# A minibinder interface on a YfcL family protein

The site on this YfcL family protein from Gammaproteobacteria posed a mixed chemical problem. Its largely helical surface placed aromatic and aliphatic side chains among glycines and charged groups, so a binder had to cover nonpolar patches without stranding the charges beside them. All effects described here were computed from the interfaces of predicted structures, and neither structures nor outcomes were measured.

Target sequence: MSGKTITDMSVELDAVFDDIIAQGNDDELFASGYLRGHFDLVVARLTMSGVEDQSQFWPALHESVAASAHELNEADLALVNGMLARLQSHT

Starting 88-residue minibinder: SNFPPSPDLKGALLIIDVYSRGFLSVIDEPNENLIKAVKLNYNKAMKVLEEIYKKLSPEEKKVLEEEIKKFTELYKEVVKIMEEKAAQ

Computed backbone of the complex, before any changes:
């Protein structure tokens, strides 16, 4: 059990997103840019619910992306899901 | 004399803050794929803000309305700048 909070996760992932923006190709830029929006929403929702434990973060992020899948064509959704897996491997 | 915002209003203001910072973070990157992402993210933020709005007191609804107006103005300006730069 780490002591890592949602805020700690947020700070860590912000740095990863900045890195991708600086070095990514067009597909990575779209996927990271879009996913940052879901990340921000999940952080806000968990904070509003009084949740501090990071264990709920990844399930909530996956659910948020899945609930919005209809907004994306198949190719864009695949890019987003690939980026999601990449971010999860960094933490 | 409303002092502290309710938890719902605090949450809405947090959403506006984090999305606004996100839009500003990519304003100098006139990539059509990032513009597409920004537009999708704005729509997502607005759906959640609308849900929160329904829960607020009449006084806090007025506060959030003014903050959403500023948020939308910022969003539109960011997209305008990005699109102008992308058009060469």
């Amino acid at each position: 059990m780490s002591g890592k909070t949602i805020t700690d996760m947020s700070v860590e992932l912000d740095a990863v997103f900045d890195d991708i923006i600086a070095q990514g190709n067009d597909d990575e830029l779209f996927a990271s840019g879009y996913l940052r929006g879901h990340f921000d929403l999940v952080v806000a929702r968990l904070t509003m619910s009084g949740v501090e434990d990071q264990s709920q973060f990844w399930p909530a992020l996956h659910e948020s992306v899945a609930a919005s899948a209809h907004e994306l064509n198949e190719a864009d959704l695949a890019l987003v899901n690939g980026m999601l897996a990449r971010l999860q491997s960094h933490t | 004399s409303n002092f502290p915002p309710s938890p719902d209003l605090k949450g809405a203001l947090l959403i506006i803050d984090v999305y606004s910072r996100g839009f500003l973070s990519v304003i100098d990157e006139p990539n059509e794929n990032l513009i597409k992402a920004v537009k999708l993210n704005y729509n997502k933020a607005m759906k959640v803000l609308e849900e929160i709005y329904k829960k607020l007191s009449p006084e806090e609804k007025k506060v959030l309305e003014e903050e959403i107006k500023k948020f939308t103005e910022l969003y539109k300006e960011v997209v305008k700048i990005m699109e102008e730069k992308a058009a060469q």

Each round made one mutation in the baseline, the best design up to that point, and was compared with it.

## The faces of the two binder helices

In round 1, I15M seemed to leave predicted affinity for the target lower. I15, on binder helix 1, had rested against target A44, and the methionine variant could not be placed with confidence. A compact, branched side chain may have fitted better than a long, flexible one, and isoleucine stayed.

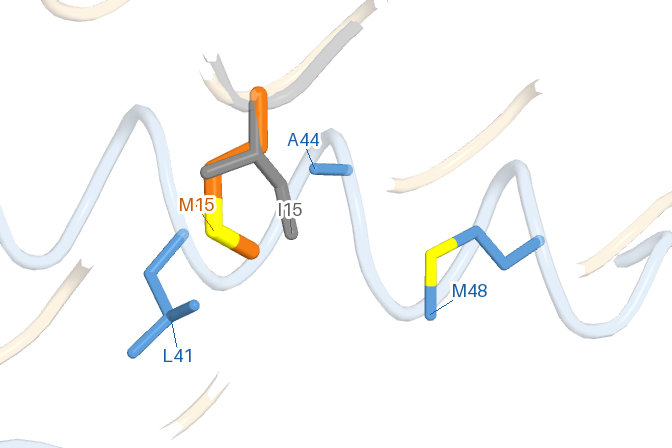
I15M laid onto the baseline pose, with the old side chain gray, the new one orange and target L41, A44 and M48 blue. Dashes in these pictures mark polar contacts in a single prediction; only those that persist from model to model count as bonds in the text.

As far as predicted binding went, L40V in round 2 was detrimental. On binder helix 2, L40 had lain against the rings of target F30 and Y34. No reliable pose emerged for the variant, but valine, one carbon shorter, plausibly fell short of this aromatic pair. Leucine was kept.

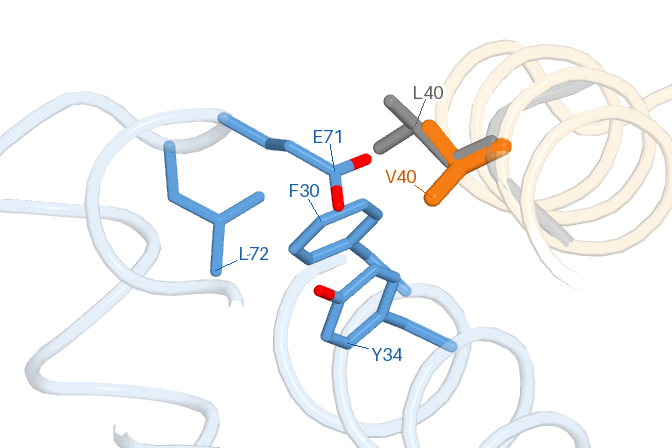
L40V laid onto the baseline pose, beside target F30, Y34, E71 and L72.

When N41H was modeled in round 3, the complex was destabilized. N41 on binder helix 2 had hydrogen-bonded to the backbone of target G33 and sat against G37. Glycines let a partner helix come close, perhaps too close for a rigid ring, although the variant's placement was too uncertain to show this. Asparagine remained.

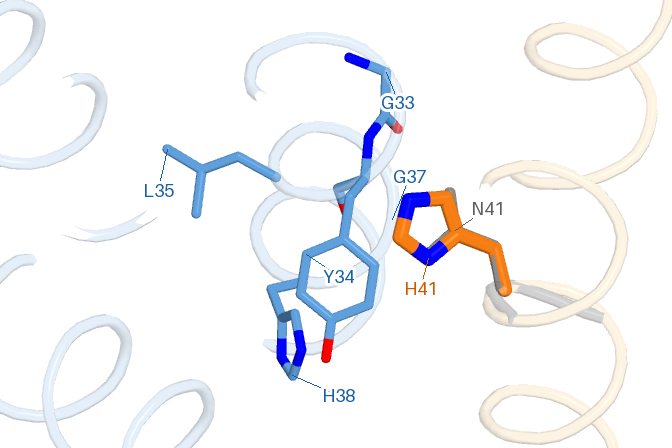
N41H laid onto the baseline pose, beside target G33, Y34, G37 and H38.

In round 4, the computed effect of L14A on binding was negative. L14 on binder helix 1 had contacted target A44 and T47. The variant had no dependable pose, but trimming leucine to a methyl group presumably gave up useful nonpolar surface. The mutation was dropped.

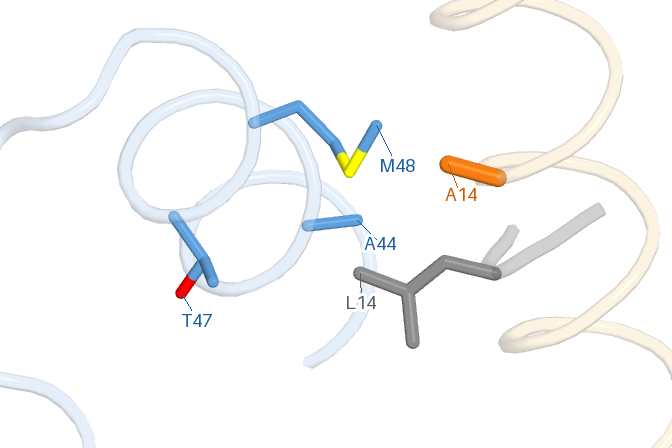
L14A with target A44, T47 and M48.

For I52E in round 5, the predicted verdict was about neutral. I52 on binder helix 2 had leaned on target M48, whereas glutamate found no steady partner, and binder K44 lost its salt bridge to target E71. Neither contact appeared essential, and the starting design remained the baseline.

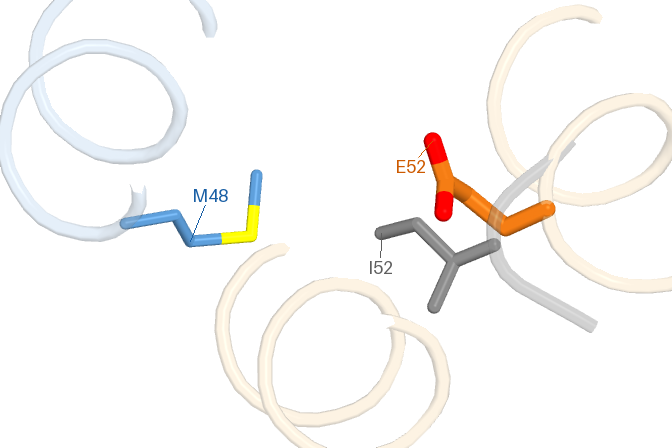
I52E with target M48.

In round 6, G11E seemed to leave predicted affinity far higher. G11 on binder helix 1 had only grazed target M48, while glutamate formed a salt bridge with target R45. The new charge pair probably drove the gain, perhaps helped by glutamate's greater helix propensity. The bridge from binder K44 to target E71 was again lost. G11E entered the baseline.

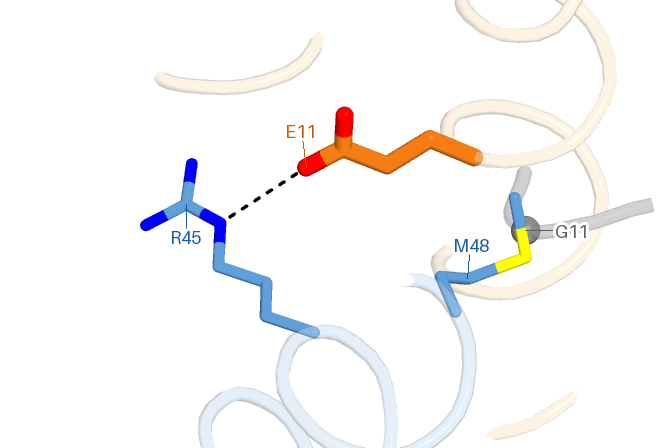
G11E with target R45 and M48.

## The loop and the start of helix 2

For modeled binding, A37L in round 7 was severely detrimental. A37 on binder helix 2 had nestled among target F30, G33 and Y34. With leucine, the binder adopted a different pose, and the side chain met target I21, L29 and G33. The original space apparently held little more than a methyl group, and alanine was retained.

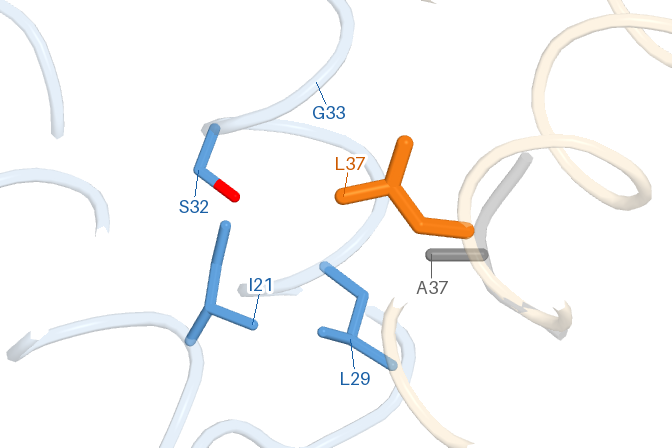
A37L with the old binder laid onto the new pose, beside target I21, L29, S32 and G33.

When N31F was modeled in round 8, the complex was greatly destabilized. N31 in the binder loop had hydrogen-bonded to target D26 and touched L29, and phenylalanine kept only the L29 contact. Binder N33 gained a hydrogen bond to the target D26 backbone, but this evidently did not make up for replacing a polar partner with a bulky ring. N31 stayed.

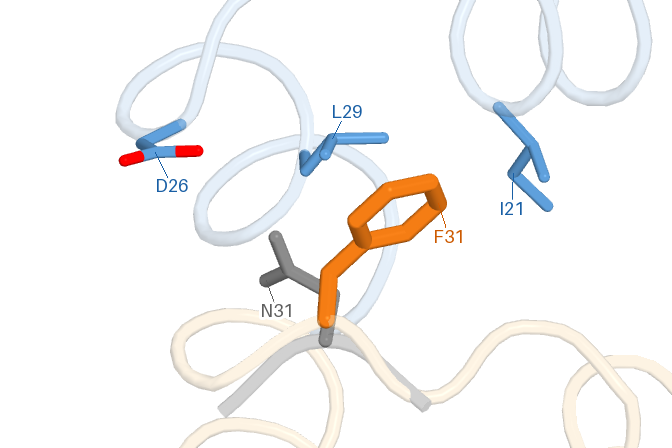
N31F with target I21, D26 and L29.

The predicted effect of N33Y on binding, in round 9, was negative. In this baseline, N33 near the start of binder helix 2 lay against target D26 and F30, and tyrosine did the same. The contacts did not explain the loss, and the mutation was set aside.

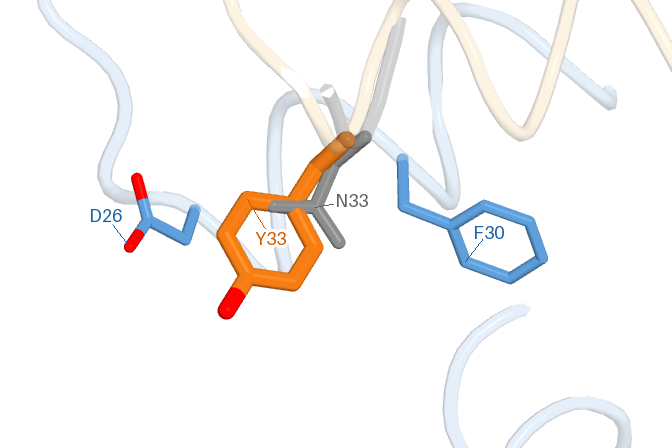
N33Y with target D26 and F30.

For N33D in round 10, the computed verdict was unfavorable. Aspartate preserved the contacts with target D26 and F30 but brought a negative charge close to D26. Since aspartate and asparagine are nearly the same shape, repulsion was the likely cause. The baseline was unchanged.

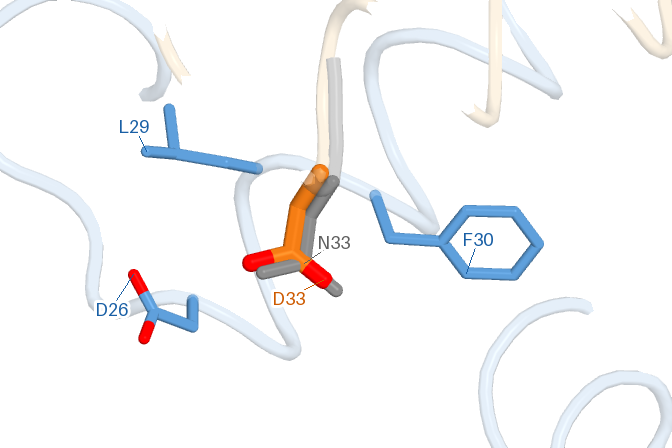
N33D with target D26, L29 and F30.

In round 11, N33H appeared to leave predicted affinity about where it was. Histidine still touched target D26 and F30 and added a hydrogen bond to D26. That bond may only have repaid the cost of displacing water, and histidine was not carried forward.

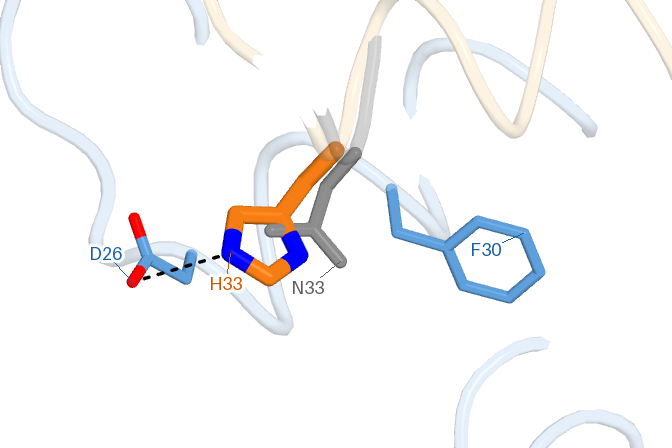
N33H with target D26 and F30.

As far as predicted binding went, N33R in round 12 was beneficial. Arginine maintained the packing against target D26 and F30 and formed salt bridges with target D27 and D76. Its length and positive charge probably suited this acidic patch, as no other residue tried here made those pairs. N33R joined G11E in the baseline.

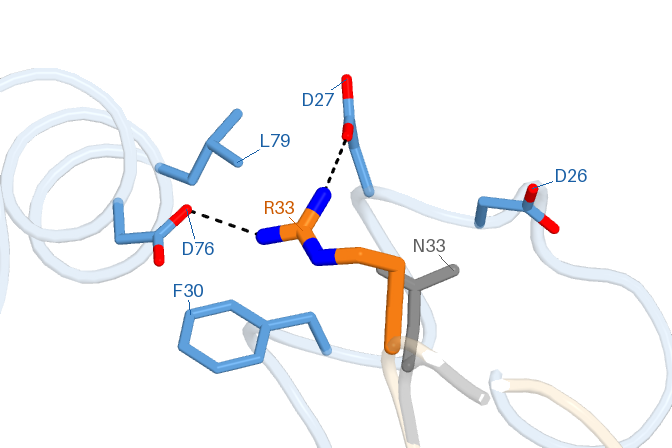
N33R with target D26, D27, F30, D76 and L79.

## Along helix 2

When K44V was modeled in round 13, the complex was stabilized. Binder K44 had by then been contacting only target H38, as valine also did. Nearby, binder L40 gained contact with target L72, and binder N41 shifted its packing from target G37 to Y34. A short, uncharged side chain may have been easier to accommodate than a lysine with no salt bridge. K44V was carried forward.

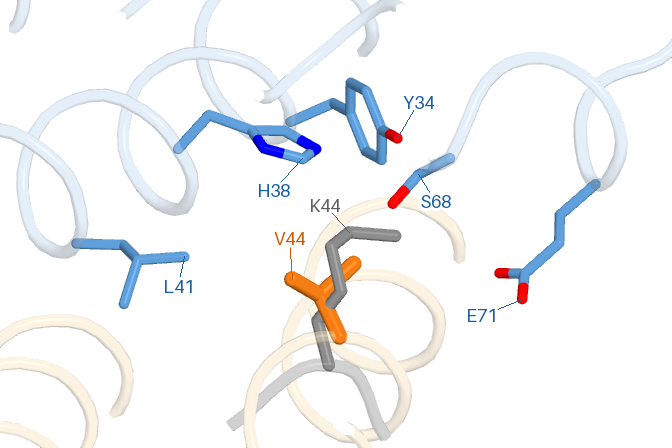
K44V with target Y34, H38, L41, S68 and E71.

In round 14, the effect of L34Y on modeled binding was negative. Binder L34 had covered target I21 and L29, and tyrosine touched both as well as G33. The added contact did not account for the decline, though a flat ring with a hydroxyl may have matched this aliphatic patch less well. Leucine stayed.

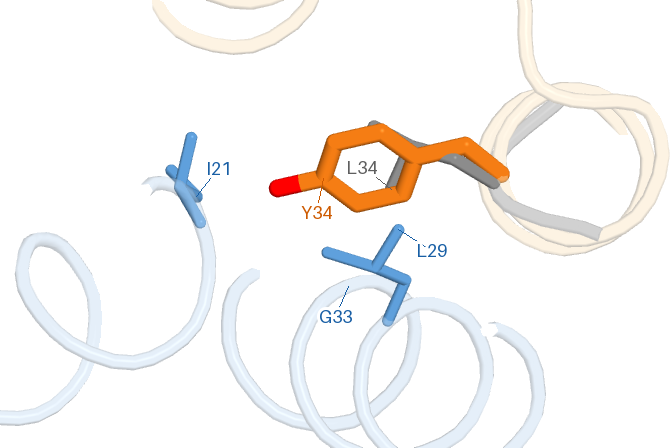
L34Y with target I21, L29 and G33.

For V44T in round 15, the predicted verdict was roughly neutral. Binder V44 had rested on target H38, while threonine only brushed H38, L41, S68 and E71. The contacts that binder L40 and N41 had gained in round 13 disappeared, which suggested that the earlier benefit owed more to replacing lysine with a small residue than to that packing. Valine remained.

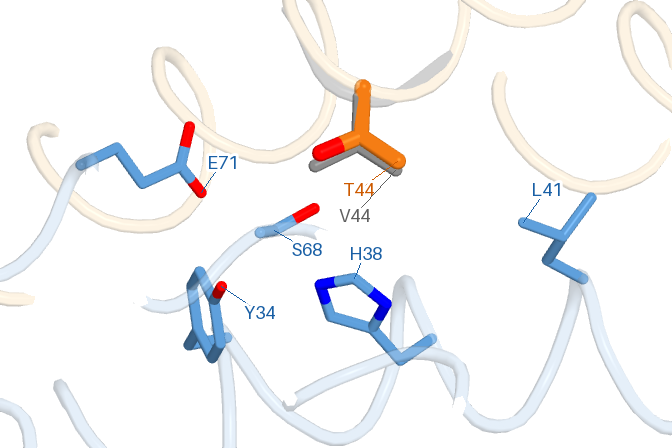
V44T with target Y34, H38, L41, S68 and E71.

In round 16, N41L seemed to leave computed affinity essentially unchanged. Leucine gave up the hydrogen bond to the target G33 backbone, kept contact with Y34 and added G37. Elsewhere, binder E11 gained packing against target M48, while binder L34 lost target L29 and binder A37 lost target G33. These changes may have cancelled out, so histidine's earlier penalty more likely reflected poor fit than a missing bond alone. Asparagine was kept.

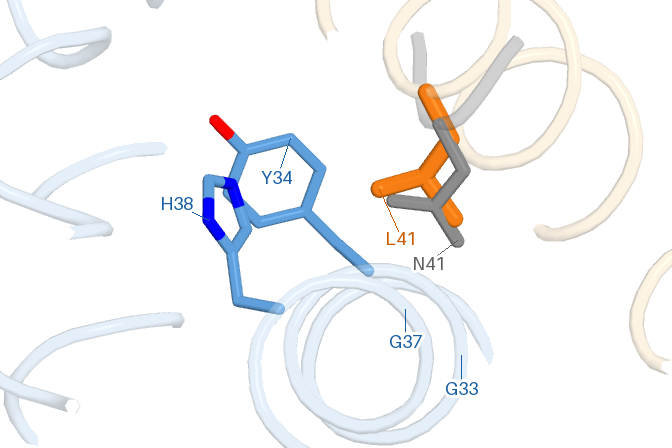
N41L with target G33, Y34, G37 and H38.

## The start of helix 1

For predicted binding, E11K in round 17 was strongly detrimental. Binder E11 had paired with target R45, and the lysine variant yielded no trustworthy pose. Reversing the charge presumably turned attraction into repulsion. Because lysine also favors helices, helix propensity alone seemed unlikely to explain glutamate's advantage over glycine. Glutamate was retained.

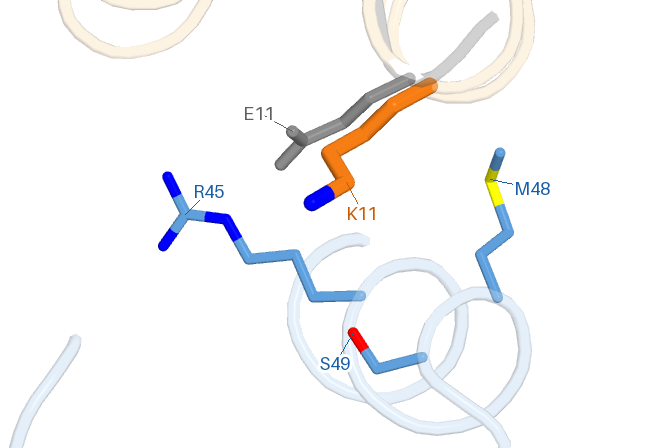
E11K with target R45, M48 and S49.

## The whole interface

The best design overall carried G11E, N33R and K44V. It ranked far above the start in predicted binding, and its interface was modeled with confidence.

Final sequence: SNFPPSPDLKEALLIIDVYSRGFLSVIDEPNERLIKAVKLNYNVAMKVLEEIYKKLSPEEKKVLEEEIKKFTELYKEVVKIMEEKAAQ

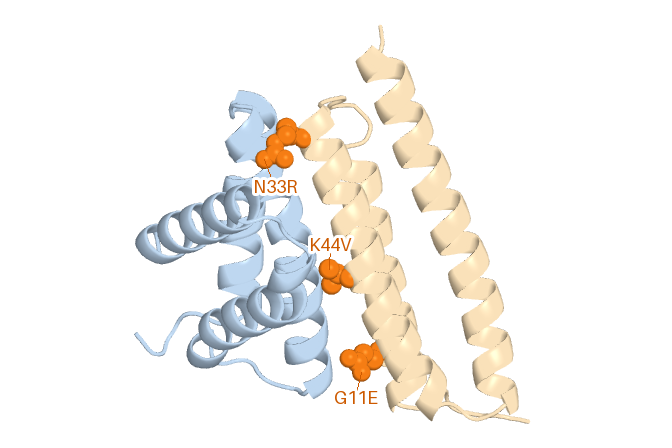
The final complex, with the target pale blue, the binder pale orange and the side chains from G11E, N33R and K44V as orange spheres.

The predictions favored complementary charges around a closely fitted core. Binder position 11 did best with glutamate facing target R45, and position 33 with arginine reaching target D27 and D76. Between them, the models preferred binder L14, I15, L34 and L40 to the alternatives tried, along with a small alanine at 37 and a hydrogen-bonding asparagine at 31. Position 44 suited valine or threonine, position 41 accepted asparagine or leucine, and position 52 tolerated glutamate. Binder V18, Y19, E29, K36, K47 and V48 also contacted the target but were never varied.

The predictions disfavored like charges opposite target R45 or D26, extra bulk at binder position 37, shortening the leucines at 14 and 40, and methionine at 15. They also argued against the rings tried at binder positions 31, 34 and 41, and against tyrosine at 33.